# A nanobody against a bacterial VapC toxin

The target is a VapC family toxin, the ribonuclease partner in a bacterial type II toxin-antitoxin system. The site is a largely helical surface where hydrophobic side chains lie beside charged and polar ones.

Target sequence: MKYLVDTNVCIFLMKNTYPAMTRRFLSMDPSDFYISSVTLYELEYGAEKSKWGERNRNNLMLFLSPFSIIPFDSNDAYYAGKIRNYLEEKGTLIGPYDIQIAAQGLARNMVVLTHNVDEFKRVPDLKTEDWVA

Starting nanobody: QVQLVESGGGLVQAGGSLRLSCAASGFTFSIFLMAWYRQAPGKEREWVAAIVVFIGSTRYADSVKGRFTISRDNAKNTVYLQMNSLKPEDTAVYYCNVEILRSGMDFDDYWGQGTQVTVSA

This is the structural model for those sequences.
């Protein structure tokens, strides 16, 4: 099973906010987990605006080292366009970065690991899981 | 009252081994990363090795790869630095570093007092 870890779950893991989630994550093969380049951008921004930017970026890179980073490519863009139009027609638009992550989830047949289920479940056929217990 | 207790330093002959320990206590936030740094006389403090506590990923400075191994015991909030094939250039005060992610991407760090490692020719 391939998991696409969203930005908030990355933060939860880094802070060990939900220890049961962290234990479940640690029980699994790290090669099953993927990080979107969109999530990387959000995390890089967070590190850049922080007091200790360079050190915080180094810490981020160490945390991310077991994960595969997936780029947002042209096929992902195709899915993102379809998702955005569908959600606009329904009046249930979600954030532009969430659309891009959802598009990668669909295009690549990945389960989006998120605590923001209400947003991602608006995307048809998208597999989501919430490990916050 | 945060405490970092380092141990295991000493005098050793070149080619020998030492195991450093750093036990962390008094932290109210989850520890993200524990690391070892070293400072030789007249030089700047340099990074040696780090471990992300909950996922166990590790990284080493090029000068120690293959000779040093960082490991953790999460039940004790303790990290170890196994130093093998020691060289005189490894002589330094070794410092334990703990990093905590507070809010956003802001890390705070805490430092131990250091433990002397001396490698004789």
């Amino acid at each position: 099973m391939k998991y696409l870890v969203d930005t908030n779950v990355c933060i939860f893991l880094m802070k060990n906010t939900y220890p049961a989630m962290t234990r479940r994550f640690l029980s699994m093969d790290p090669s099953d987990f993927y990080i979107s380049s969109v999530t990387l951008y959000e995390l890089e921004y967070g590190a850049e605006k922080s007091k200790w930017g360079e050190r915080n970026r180094n810490n981020l890179m160490l945390f991310l080292s077991p994960f595969s980073i997936i780029p947002f490519d042209s096929n992902d863009a195709y899915y993102a366009g379809k998702i955005r139009n569908y959600l606009e027609e329904k009046g249930t638009l979600i954030g532009p970065y969430d659309i891009q992550i959802a598009a990668q989830g669909l295009a690549r047949n990945m389960v989006v690991l998120t605590h923001n289920v209400d947003e991602f479940k608006r995307v048809p056929d998208l597999k989501t899981e919430d490990w916050v217990a | 009252q945060v405490q970092l207790v380092e141990s295991g330093g000493g005098l050793v002959q070149a080619g020998g081994s030492l195991r450093l320990s750093c036990a962390a206590s008094g932290f109210t936030f989850s520890i993200f990363l524990m690391a070892w740094y070293r400072q030789a006389p007249g030089k700047e403090r340099e990074w040696v090795a780090a471990i992300v506590v909950f996922i166990g990923s590790t990284r080493y400075a090029d000068s120690v790869k293959g000779r040093f191994t960082i490991s953790r015991d999460n039940a004790k909030n303790t990290v170890y630095l196994q130093m093998n094939s020691l060289k005189p250039e490894d002589t330094a005060v070794y410092y334990c570093n703990v990093e905590i992610l507070r809010s956003g991407m802001d890390f705070d760090d805490y430092w131990g007092q250091g433990t002397q490692v001396t490698v004789s020719a």

Residues are numbered sequentially along each chain, without an antibody numbering scheme. All structures and binding effects here come from computation and should not be taken as experimental results.

Initially, the binder's CDR1 and CDR2 cover a hydrophobic patch around target F63, while CDR3 reaches target M14, K15 and R55. Each round mutates the best binder so far, the incumbent, and is compared with it.

## The hydrophobic patch and the charged edge

Round 1 makes I55V/D106E, and predicted affinity falls. In CDR2, I55 rests against target F25, F63 and P66; in CDR3, D106 touches target S50 and hydrogen-bonds to the K51 backbone. The variant cannot be placed reliably, so either the smaller hydrophobe or the longer acid could be responsible. The starting design stays.

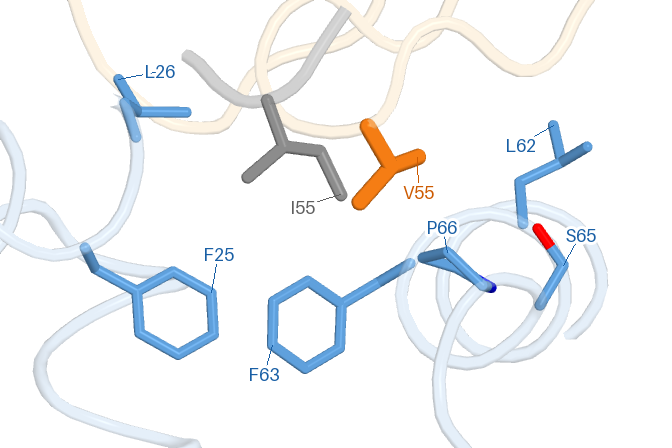
I55V near target F25, L62, F63 and P66, with the old side chain gray, the new one orange and target residues blue. In every panel, a dashed line is a polar contact in that particular model; a bond that most other predictions lack is treated as absent in the text.

Round 2 tries D109E in CDR3, which the calculation favors. Aspartate both packs against target R55 and forms a salt bridge with it; glutamate keeps only the bridge. Its extra methylene may let the charges meet more comfortably, though the contacts alone do not explain the gain. This variant becomes the incumbent.

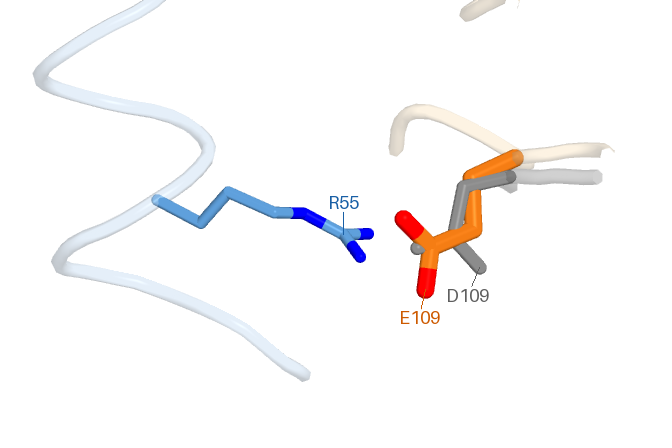
D109E beside target R55.

## CDR3 beside target M14 and K15

In round 3, L101K is expected to hurt. Leucine lies against target M14 and K15, and the lysine variant has no dependable pose. Replacing a hydrophobic contact with a positive charge beside another lysine is plausibly costly, and L101 is retained.

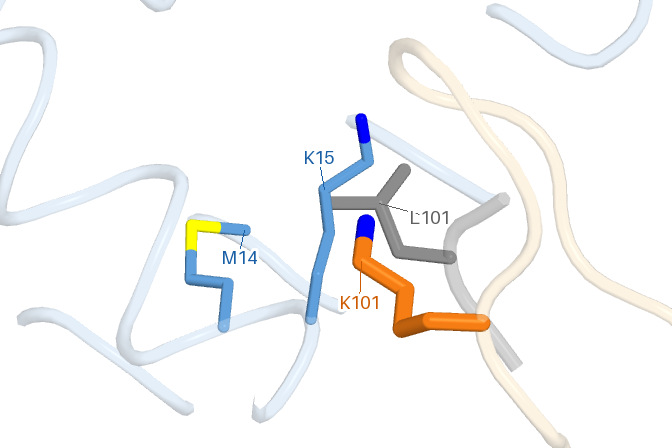
L101K beside target M14 and K15.

Round 4 combines L101F/D106F, and predicted affinity falls sharply. The binding geometry becomes uncertain. One ring may crowd target M14 and K15, while the other cannot reproduce aspartate's hydrogen bond to the target K51 backbone. Neither mutation is kept.

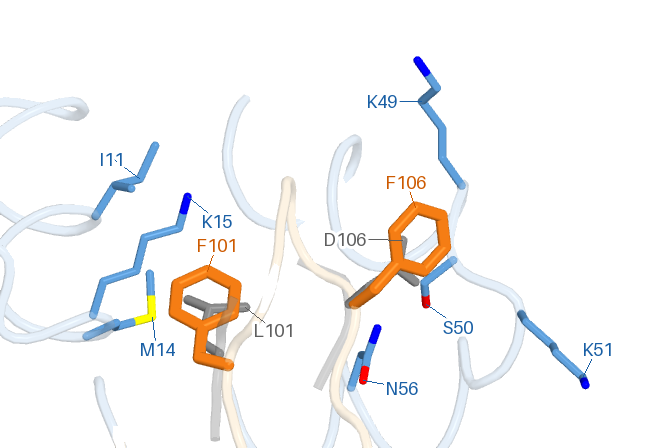
L101F and D106F with target M14, K15, S50 and K51.

## The aromatic side chains and their neighbors

F32A/F107I, in round 5, is strongly disfavored by the calculation. F32 in CDR1 spans target M14, N59 and F63, which alanine is probably too small to do. F107 in CDR3 packs against target N56 and N59, its backbone bonding to R55. With no trustworthy pose, the two effects cannot be separated, and the pair is dropped.

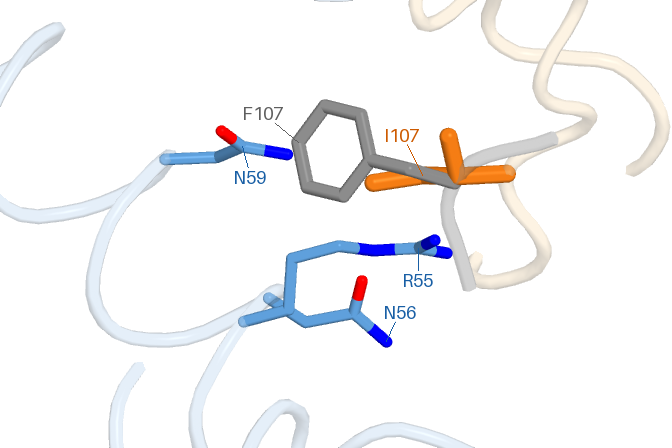
F107I, laid onto the earlier design's pose, near target R55, N56 and N59.

Round 6 introduces F54R in CDR2, and predicted affinity drops steeply. In the incumbent, the ring sits among target L13, T22, F25, L26 and F63. The variant's placement is unresolved, but a long, charged side chain seems ill suited to these mostly nonpolar surroundings. The incumbent stands.

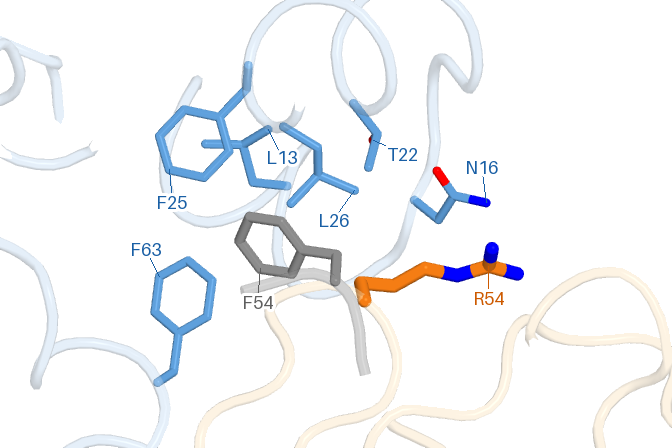
F54R among target L13, T22, F25, L26 and F63.

For round 7, S30T/T58R lowers predicted affinity. S30 in CDR1 touches and hydrogen-bonds to target N16, while T58 in CDR2 only grazes target L62. Threonine adds a branch and arginine adds bulk and charge, but no credible pose shows which matters. Both are discarded.

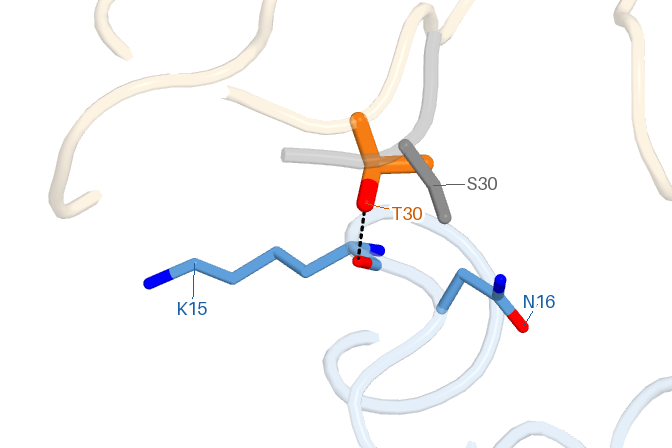
S30T beside target K15 and N16.

Round 8 pairs L33F/F54W, which is expected to hurt. L33 in CDR1 just brushes target N59 and L62, whereas F54 already meets the hydrophobic patch. Enlarging both may overfill the interface, although the model cannot settle on a pose. The incumbent is unchanged.

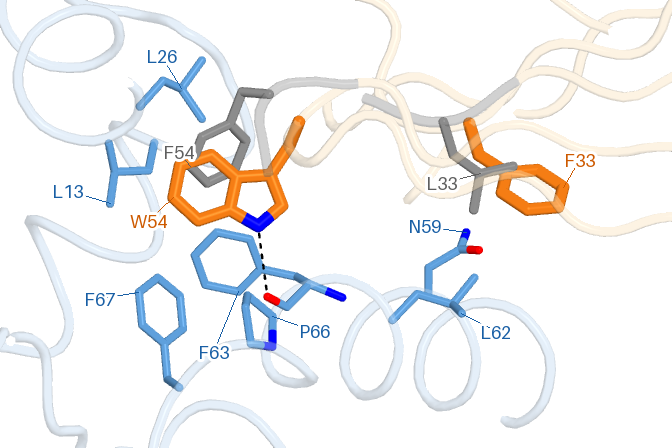
L33F and F54W near target L13, L26, N59, L62 and F63.

## The pocket around target G46

With L33I/M105L in round 9, predicted affinity rises. I33 packs against target N59, which leucine scarcely reached. In CDR3, L105 keeps methionine's contacts with target G46 and A47 and its backbone bond to N56, while exchanging M14 and L60 for L43.

Nearby, binder F107 moves its backbone hydrogen bond from target R55 to W52 and packs against that tryptophan. Binder N97 gains a bond to target R55, and binder I55 loses target P66. The benefit may come from either mutation or this wider adjustment, and both are carried forward.

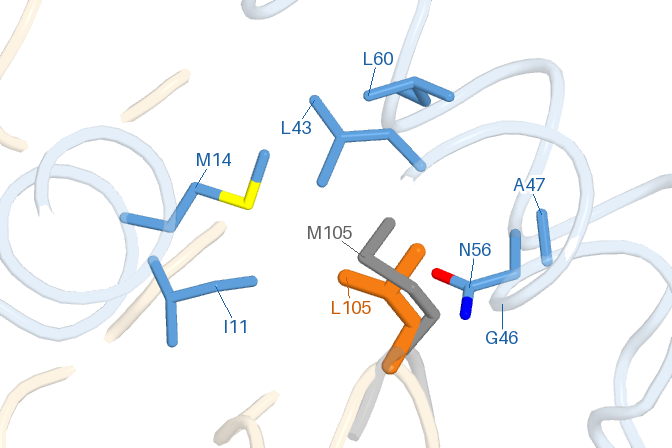
M105L among target M14, L43, G46, A47 and L60.

## CDR1 and CDR2 around target N59 to F63

Round 10 tests F32N/R59T, and the calculation disfavors it heavily. Asparagine puts a small polar group where F32 covered target M14 and F63. Threonine shortens R59 in CDR2, which lay against target L62. Lost packing is a reasonable guess, since no firm pose emerges. The pair is set aside.

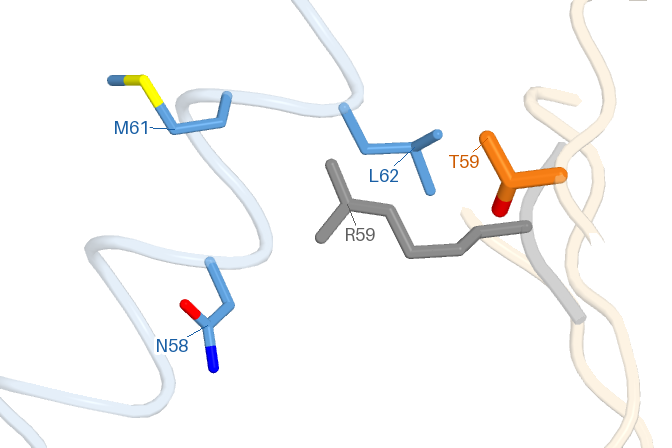
R59T near target N58, M61 and L62.

F32G/S57T follows in round 11, with a large fall in predicted affinity. Glycine removes the ring altogether, and threonine adds a methyl where S57 in CDR2 hydrogen-bonds to the target L62 backbone. This variant also lacks a reliable pose and is dropped. Every replacement of F32 has fared badly, though always alongside another mutation.

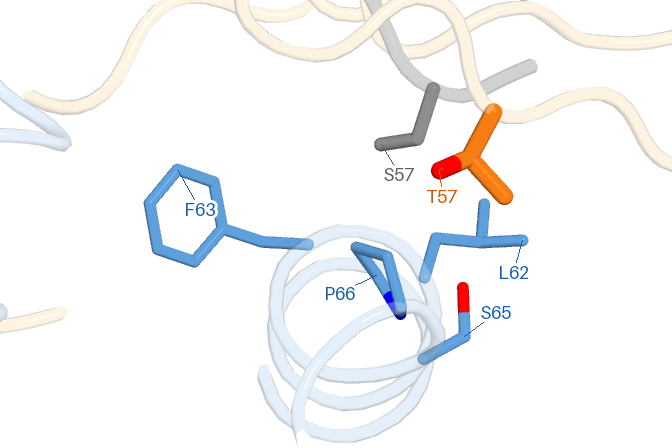
S57T near target L62, F63, S65 and P66.

In round 12, S30D/R59Y is expected to hurt considerably. S30 now hydrogen-bonds to the target K15 backbone; if the partner is the carbonyl, a charged aspartate could not donate that bond. Tyrosine replaces the flexible arginine against target L62. The pose is too uncertain to assign blame, and the incumbent remains.

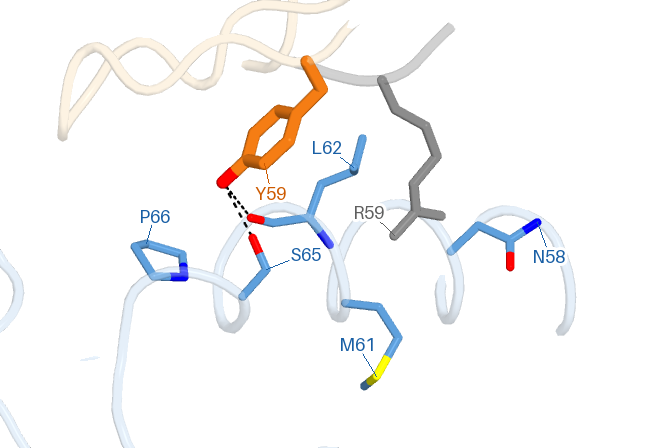
R59Y near target N58, L62, S65 and P66.

Round 13 makes I33L/E99D, and predicted affinity declines. Residue 33 shifts from target N59 to L62. In CDR3, D99 preserves glutamate's salt bridge to target R55 and hydrogen bond to N59, and also packs against N59. Binder F54 and L105 pick up target K15 and M14, respectively, but binder F107 loses its hold on target W52. That loss may outweigh the gains. I33 and E99 stay.

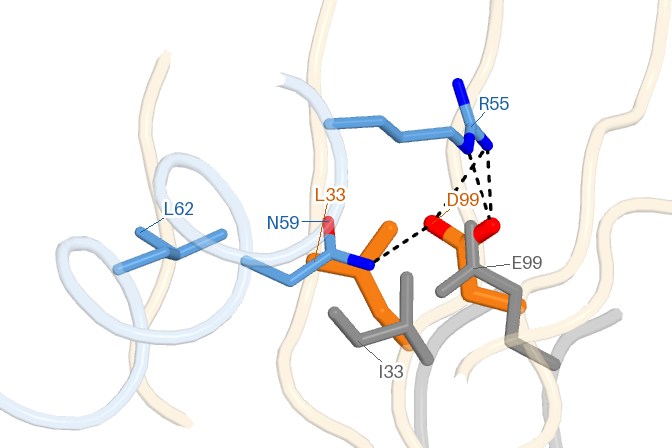
I33L and E99D with target R55, N59 and L62.

## The two flanks, at target L13 and W52

Round 14 brings F54S/F107L, and predicted affinity rises substantially. In this incumbent, F54 packs only against target N16. Serine keeps that contact and adds a hydrogen bond to the target L13 backbone, which may suit this spot better than bulk. L107 still packs against target W52 and N56, giving up the R55 contact and the backbone bond to W52.

Elsewhere, binder S30, F32 and framework Y37 gain packing against target K15, W52 and R55, respectively. Binder S57 and N97 lose hydrogen bonds, and E99 loses its salt bridge. The smaller side chains may let the nanobody settle differently, but neither can be credited alone. This becomes the incumbent.

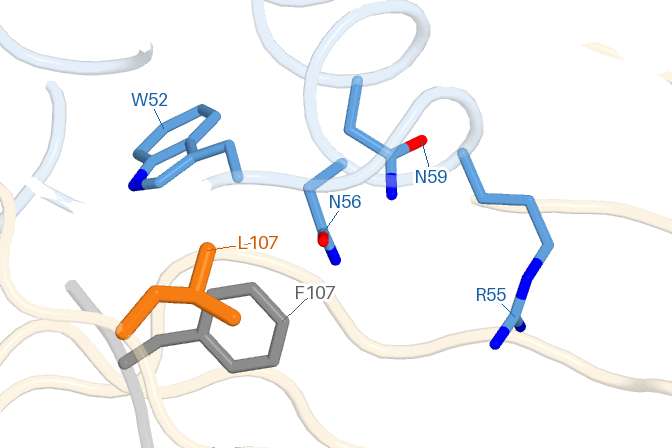
F107L with target W52, R55, N56 and N59.

## The rim at target L62 and the pocket beside W52

Round 15 tests R59Y alone, and it is strongly disfavored by the calculation. Tyrosine keeps the packing against target L62 and adds hydrogen bonds to that residue's backbone and to target S65. Binder G104 also gains a backbone bond to target K15. However, binder Y37 and E109 lose their hydrogen bonds to target R55 and N56, and binder S57 leaves target L62. Local gains apparently come at the expense of the wider fit, so arginine stays.

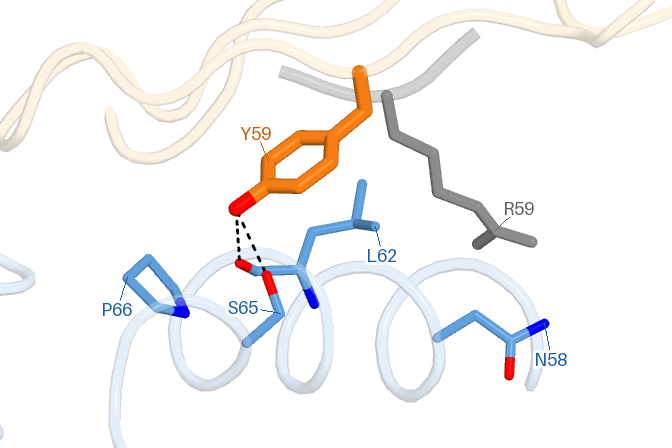
R59Y beside target N58, L62, S65 and P66.

In round 16, F29S/L105M is expected to help. Position 29 in CDR1 makes no persistent target contact with either side chain. M105 retains leucine's packing against target M14, L43, G46 and W52 and its backbone bonds to S50 and W52, and also reaches I11 and A47. Binder F32 loses target N59. Flexible methionine may fill the pocket better in this changed background, although an indirect effect of S29 is also possible. Both are kept.

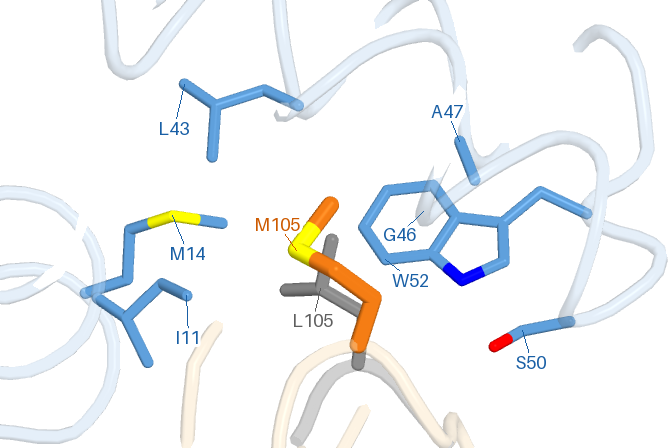
L105M among target I11, M14, L43, G46, A47 and W52.

## What this target wants

The best design is that of round 16, with a confidently modelled interface and much higher predicted affinity than the start. It carries F29S/L33I/F54S/F107L/D109E, with position 105 back to methionine.

Final nanobody: QVQLVESGGGLVQAGGSLRLSCAASGFTSSIFIMAWYRQAPGKEREWVAAIVVSIGSTRYADSVKGRFTISRDNAKNTVYLQMNSLKPEDTAVYYCNVEILRSGMDLDEYWGQGTQVTVSA

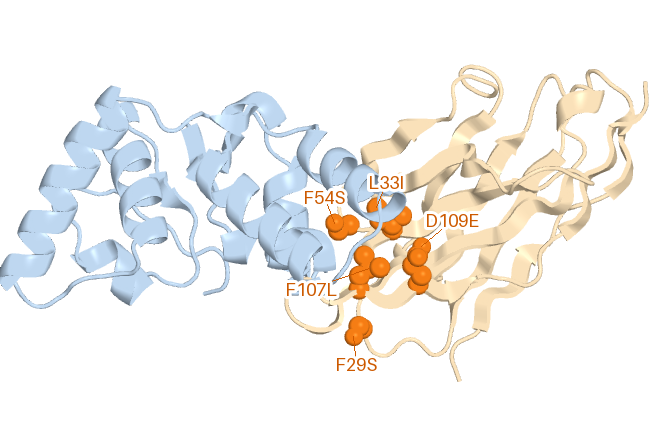
The final complex, with the target pale blue, the binder pale orange and side chains that differ from the start as orange spheres.

The predictions favor a hydrophobic center: binder F32 against target M14, W52 and F63, L101 against target M14 and K15, and V52 and I55 over the target F63 patch. Position 105 suits an aliphatic side chain reaching toward target L43 and G46, with methionine or leucine preferred according to context. Binder I33 and L107 add packing at target N59 and W52.

Around this center, they favor serines at binder positions 30 and 54 bonding to the target backbone, glutamates at 99 and 109 facing target N56 and R55, D106 beside target S50, and R59 along target L62.

The clearest changes to avoid, each disfavored on its own, are lysine at binder position 101, arginine at 54 and tyrosine at 59. Paired mutations also argue, less directly, against shrinking F32 or adding larger rings at 33, 54, 101 and 106.